The target was a bacterial DUF1795 domain-containing protein.

Target sequence: MRSAPFLLGLALLAAPAGASEKTMPSSDPVSAAARFKGPAGWQRDAGSFGADAFVTFSSGTLRLRVQLLGGKGSRYATAKEFLASPEAKSGGKAAVGKTTTVGRRKFKVYERTSEAPTGAPGAMGPGSSDTVDERFAVVPAGKTFFVLSYSRRNEVPAEAPLDLGVWTKFLASFQPR

Starting minibinder sequence: MNWLNITEEELKKALRAYLKKNGLSADDPKSYETFYNYLQDQIEPEEMRAVREKLKRLAKRLQ

Here is the predicted structure of the unmutated complex.
């Protein structure tokens, strides 16, 4: 057990900054606001766009994402605004699905299928389909909220159903701080 | 089109097509983030990082 000389507990206040930009809570707003585990071997990208922040895990055509939104300066001040937006809809209507468990709480899952971006590379590969299947959940956190999403770009017209094991495991790991 | 080496003019064209299809305004800074978020499921992480910076520049100049 690493309890005696464990610097992590003390390091939140005084430890050396930045073992890696992706592991420092203060340098990555999403990780500062929530605990979660990405799948082993997936590529991690963290960043921001204006007041909004995100962490994305990628493997091939799969994406598992955490967005931190809400409050002043966010592209959506509230979860209600997000859910009403074109970003949350599929083909002009909101996706509605079943409930799922995030950490120890249940939330509605929204589902959508969308078309590939205009002019996107790979859109016309052998037997490819220019669609993306996505599911997402919205988790409130005070004045902010998280959008947790799992998606696959379909490279063939009749792809197998999306494997939800990765999604379920990720959601179980997710805990707002 | 190669998203890693996409020119700003090519990116602006793709953005305009997306905004038109979805009824979004180029005068709204949210539109650029929305397009960025839409692309994330389609392209490689290195391509997304390159596109993110070019979109941020476009958002500044067009506002």

All structures and binding effects described here were computational predictions, not experimental measurements.

The first candidate, P45S, was predicted to form a worse interface than the starting design, the initial baseline. Binder Pro45, in helix 3, had rested against target Gln43, and with serine the binder could not be placed reliably. Proline may have provided both a compact contact surface and a rigid start to the helix.

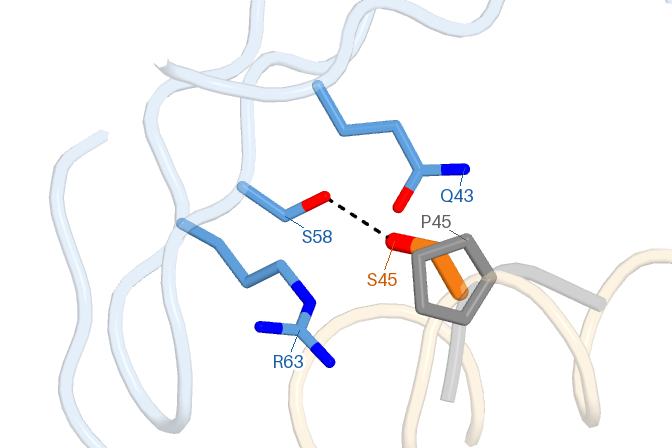
P45S near target Gln43, Ser58 and Arg63, with the old side chain in gray, the new one in orange and target residues in blue. Here and below, any dashes link polar atoms that lie close in one sampled model; the description keeps to bonds found in a majority of the models.

With R52Y, affinity for the target was expected to fall sharply. Arg52, in binder helix 3, had formed a salt bridge with target Asp45 and lain against Phe54. The candidate had no dependable binding mode, suggesting that a rigid, neutral ring was a poor substitute for the flexible, charged arginine.

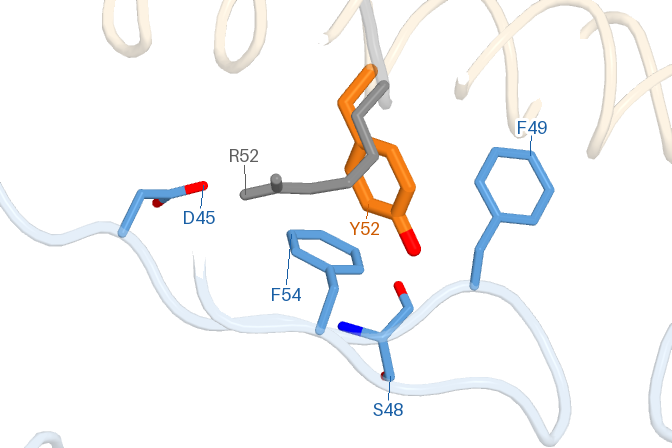
R52Y laid onto the baseline pose, near target Asp45, Phe49 and Phe54.

A17E+K30E made predicted binding much weaker. Binder Ala17, in helix 1, had no consistent target contact, whereas Lys30, in helix 2, had leaned on target Arg75 and hydrogen-bonded to its backbone. The candidate's pose was uncertain. Glutamate could not donate that bond, although the two edits were not separated.

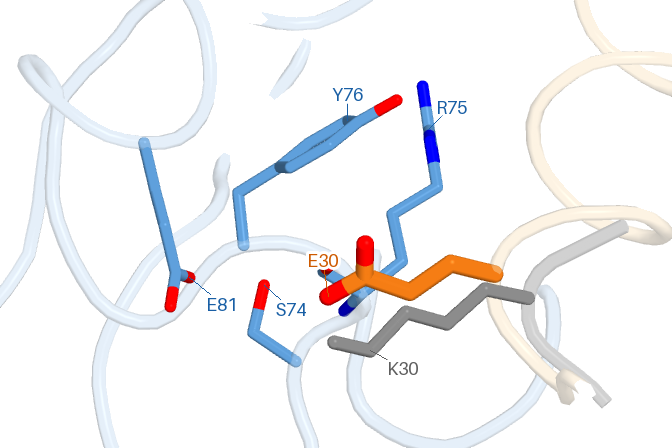
K30E laid onto the baseline pose, near target Ser74, Arg75 and Glu81.

The modelled interface of L55A was far worse than that of the baseline. Binder Leu55, in helix 3, had contacted target Phe49, and the alanine candidate gave no reliable complex. The shorter side chain probably left the aromatic ring less covered, and may also have loosened the binder's own core.

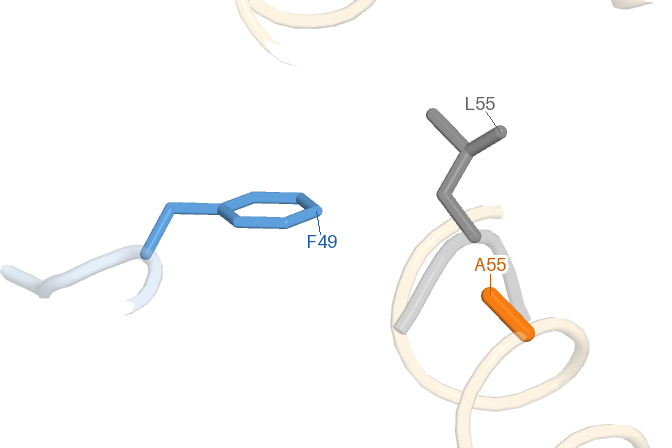
L55A laid onto the baseline pose, beside target Phe49.

For E33K+K56N, a large decrease in affinity was predicted. Binder Glu33, in helix 2, had paired with target Arg75 while lying close to the like-charged Asp52. Lys56, in helix 3, had hydrogen-bonded to the backbone of target Ser48, and both residues had touched Phe49. No trustworthy pose emerged. A lysine facing Arg75 may have been repelled, but neither edit was isolated.

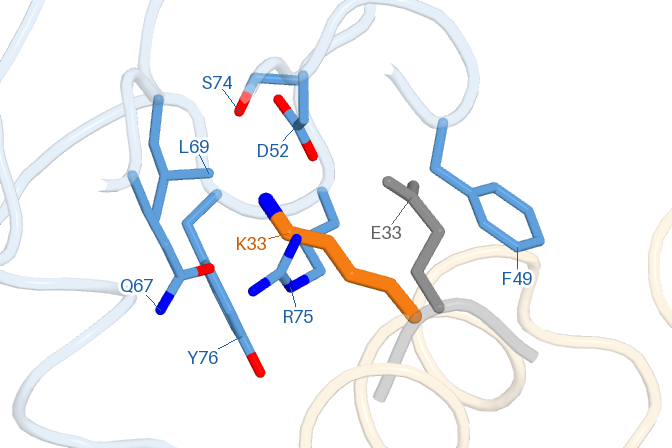
E33K laid onto the baseline pose, near target Phe49, Asp52 and Arg75.

N2S+I43E weakened computed binding greatly. Both sites were in binder loops: Asn2 had only grazed target Pro121, and Ile43 had hydrogen-bonded through its backbone to target Arg63. The candidate could not be positioned with confidence. Because glutamate has the same backbone groups, these contacts did not explain the loss.

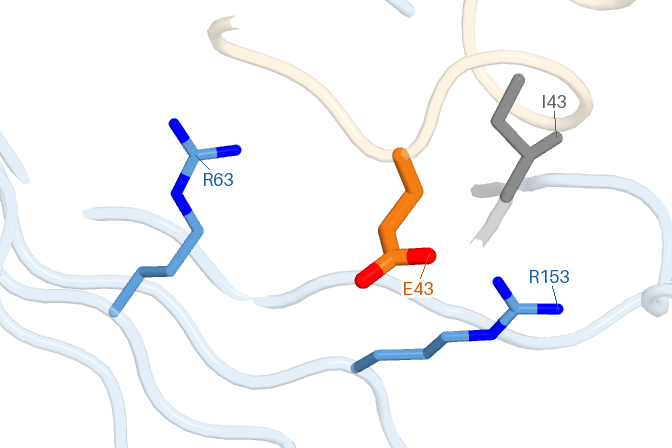
I43E near target Arg63 and Arg153.

E33L+N37V was predicted to give a poorer interface than the baseline. In binder helix 2, Glu33 had formed its salt bridge with target Arg75, and Asn37 had hydrogen-bonded to target Arg65, Gln67 and Glu87. The binding mode became uncertain. Two nonpolar side chains plausibly left this polar patch without partners, though their separate effects were unknown.

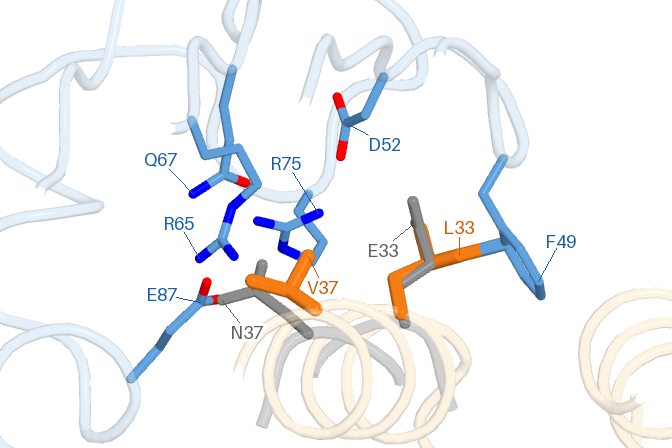
E33L+N37V near target Arg65, Gln67, Arg75 and Glu87.

With Q42R, affinity was expected to rise substantially. Binder Gln42, at the end of helix 2, had lain against target Ala116 and Pro117. In a shifted pose, arginine kept the Ala116 contact and a backbone hydrogen bond to target Arg153, reached Val132, and added hydrogen bonds to Ser114 and the Glu115 backbone. Its length and multiple donors probably suited this site. Binder Lys30 also gained a salt bridge with target Glu81, and the candidate became the baseline.

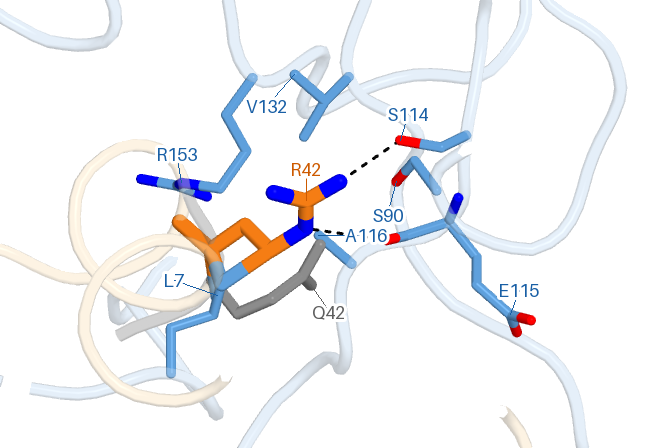
Q42R near target Ser114, Glu115, Ala116, Val132 and Arg153.

K56I made essentially no difference to predicted binding and was not retained. The pose shifted, and binder Ile56 still met target Phe49 but lacked the lysine's hydrogen bond to the Ser48 backbone. That bond appeared dispensable, although a regained salt bridge between binder Arg49 and target Asp45 may have compensated.

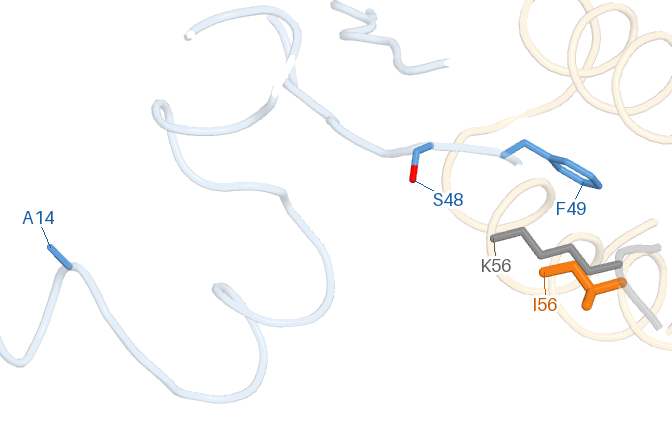
K56I near target Ser48 and Phe49.

The interface computed for E44R was worse than the baseline's. Glu44, in the binder loop between helices 2 and 3, had formed a salt bridge with target Arg153. Arginine paired with target Glu155 instead but stayed near Arg153, and the shifted pose broke binder salt bridges to target Glu81 and Glu115. The new pairing apparently did not offset the repulsion and these losses.

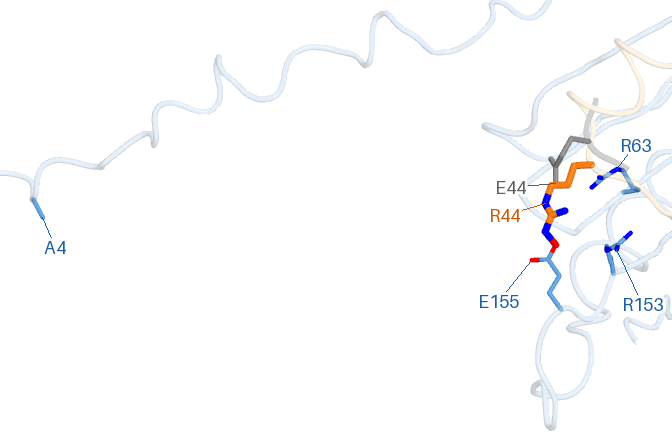
E44R near target Arg153 and Glu155.

For I6W+R52F, affinity was predicted to drop steeply. The binder's loop residue Ile6 had contacted target Pro121, while Trp6 met Ala120. Binder Arg52, only marginally engaged in this baseline, gave way to a phenylalanine against target Leu10. The pose moved, and binder Arg42 lost its backbone bond to target Arg153. As with R52Y, a ring at position 52 may have fitted poorly, but tryptophan could also have been responsible.

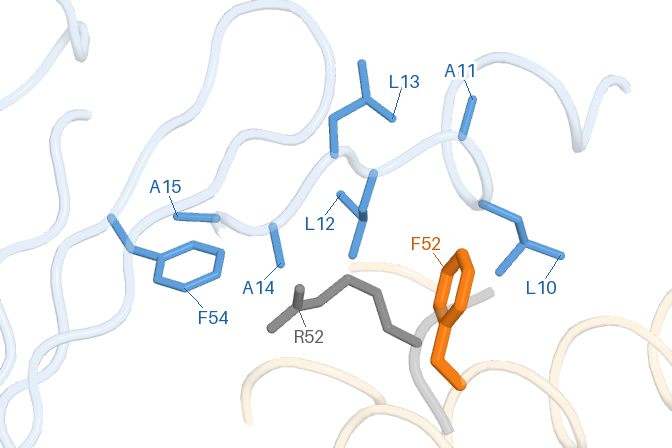
R52F near target Leu10, Leu12, Leu13 and Phe54.

I43A left modelled binding about the same and was not adopted. Despite a shift in pose, binder Ala43 preserved the backbone hydrogen bond to target Arg63, consistent with a contact that did not need the isoleucine side chain. The salt bridge from binder Lys30 to target Glu81 disappeared at no evident cost.

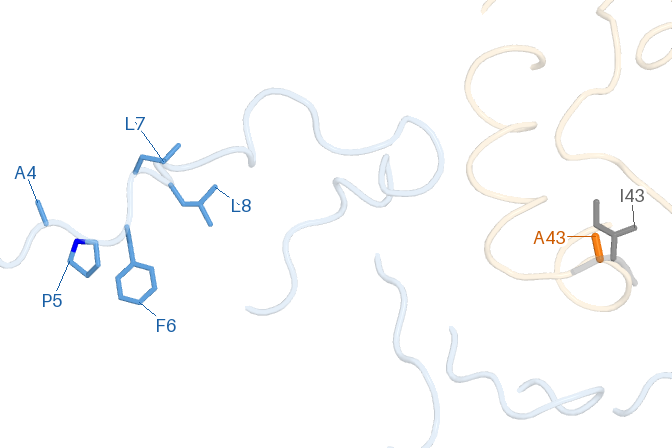
I43A near target Pro5, Phe6 and Leu7.

I6V+E33D gave a predicted interface inferior to that of the baseline. Both edits shortened a binder side chain, and the pose shifted. Val6 only brushed target Pro121, and Asp33 lost the salt bridge to target Arg75 while remaining near Asp52. Reduced packing or an unpaired negative charge could each have accounted for the decline.

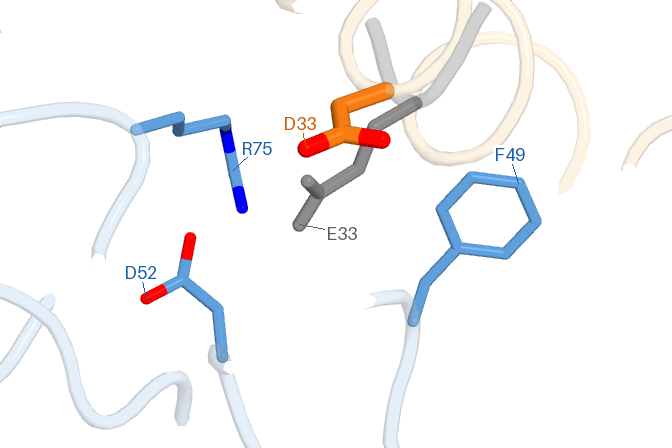
E33D near target Phe49, Asp52 and Arg75.

With D41L+K56Q, affinity was expected to increase. Binder Asp41, in helix 2, had sat near the like-charged target Glu134. In a shifted pose, leucine removed that repulsion and nestled against target Arg63, Arg65 and Glu134, whose aliphatic stems can offer nonpolar surface. Binder Gln56 kept the contact with target Phe49 but not the bond to Ser48. The neutral result for K56I pointed toward Leu41 as the cause without establishing it. Both edits were carried forward.

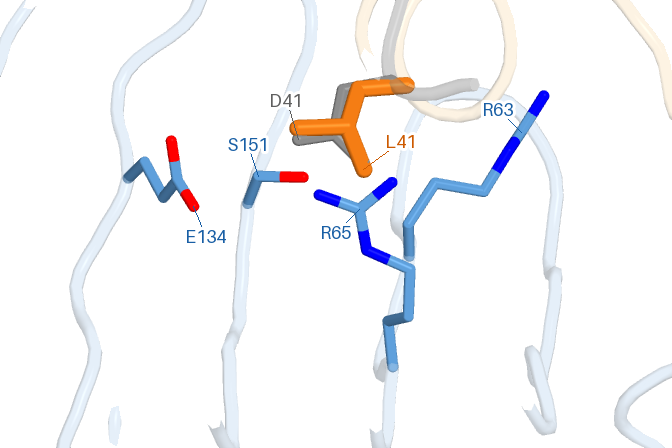
D41L near target Arg63, Arg65 and Glu134.

N37S strengthened predicted binding and became the baseline. In the preceding design, binder Asn37 had retained only a backbone hydrogen bond to target Arg65. Serine kept it, added side-chain bonds to target Arg65 and Glu87, and touched Phe49. A small hydroxyl, able to donate and accept hydrogen bonds, probably fitted between these opposite charges in a way the earlier valine could not.

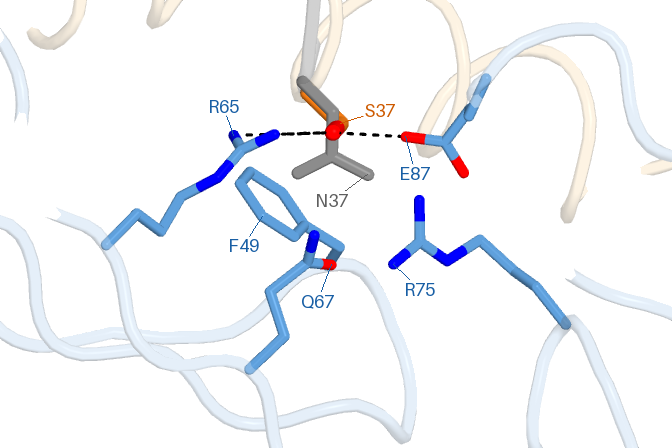
N37S near target Phe49, Arg65 and Glu87.

The modelled interface of E33G was about equal to the baseline's, and the edit was not kept. Binder Glu33 had by then lain against target Phe49 and Gly50, hydrogen-bonding to the Gly50 backbone. Glycine made only faint contact with target Phe49 and Arg75, while binder Tyr32 moved onto Phe49. The glutamate therefore seemed unnecessary in this background.

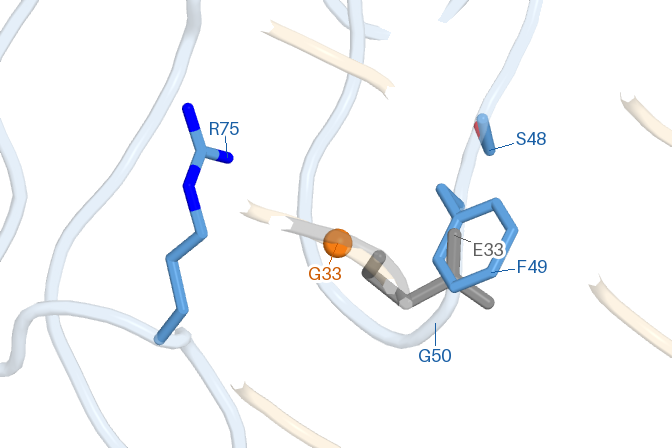
E33G near target Phe49, Gly50 and Arg75.

For Y36F, affinity was predicted to hold steady, and the baseline was unchanged. Binder Tyr36, in helix 2, had rested on target Phe49, and phenylalanine contacted both Phe49 and Phe54. The shared ring appeared sufficient for this aromatic patch, with the hydroxyl adding little.

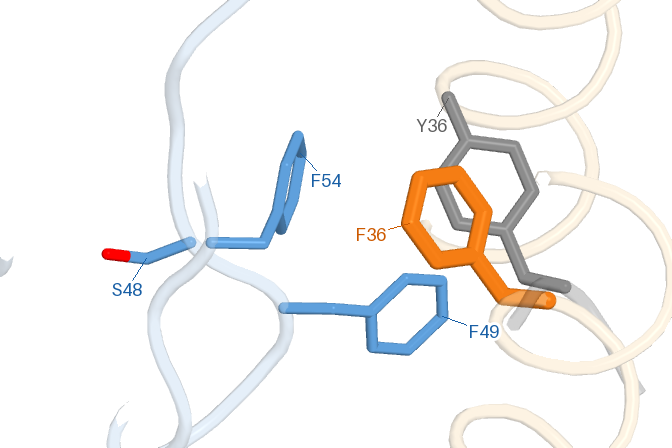
Y36F near target Phe49 and Phe54.

E33G+R49K had no appreciable effect on computed binding and was set aside. Binder Gly33 again gave up the contacts with target Gly50. In binder helix 3, Lys49 reproduced the arginine's salt bridge with target Asp45. Since E33G alone had been neutral, either positive side chain seemed adequate there.

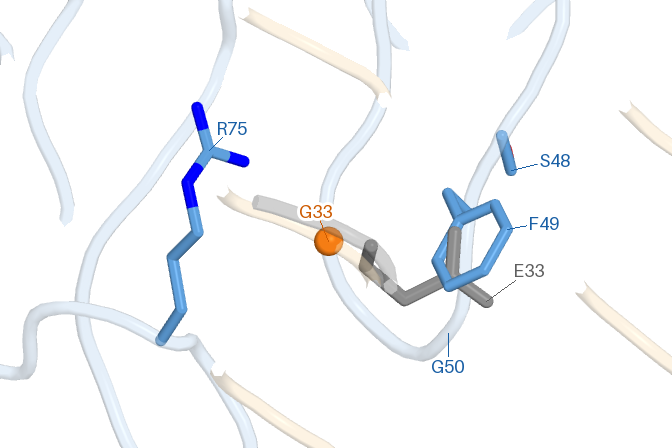
E33G, from E33G+R49K, near target Phe49, Gly50 and Arg75.

T34V yielded a predicted interface comparable to the baseline's and was not retained. Binder Thr34, in helix 2, had abutted target Glu87, and the similarly shaped valine did the same. Shape probably mattered more than the hydroxyl at this position.

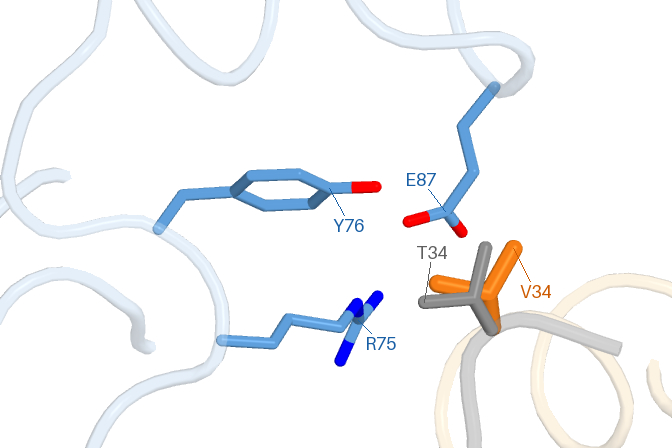
T34V near target Arg75, Tyr76 and Glu87.

The best design combined Q42R, D41L+K56Q and N37S. It had a confidently modelled interface and was predicted to bind far better than the starting design.

Final minibinder sequence: MNWLNITEEELKKALRAYLKKNGLSADDPKSYETFYSYLQLRIEPEEMRAVREKLQRLAKRLQ

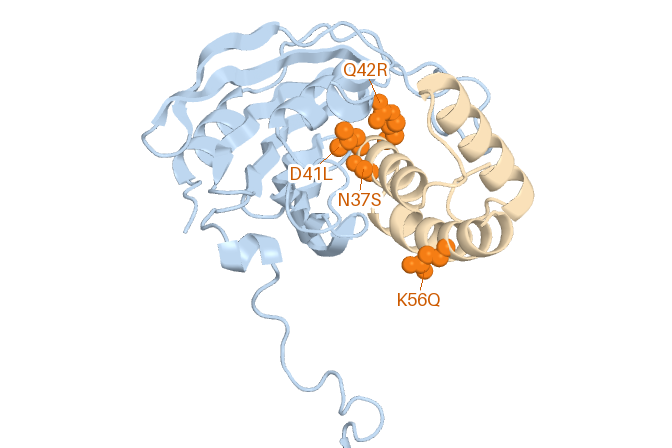
The final complex, with the target in pale blue, the binder in pale orange and the side chains that differ from the start as orange spheres.

The predictions favored an interface carried mainly by binder helix 2. They called for a small hydroxyl at position 37, between target Arg65 and Glu87, and a long hydrogen-bond donor at 42, reaching target Ser114 and Val132. A nonpolar residue at 41, against target Arg63 and Arg65, was probably preferable to an acid. Binder Gln40, which was never varied, bonded to target Thr56 and Arg65, and either aromatic tested at 36 covered target Phe49. Beyond this helix, the models favored keeping Glu44, Pro45 and Leu55, and accepted either basic residue at 49, opposite target Asp45.

Binder positions 33, 34, 43 and 56 each tolerated a single substitution. The predictions argued against a positive charge at 44, an aromatic ring at 52 and truncation at 55. Less certainly, because these were tested only in pairs, they disfavored glutamate at 30 or 43, lysine or aspartate at 33, a nonpolar residue at 37, and replacement of Ile6 beside target Pro121.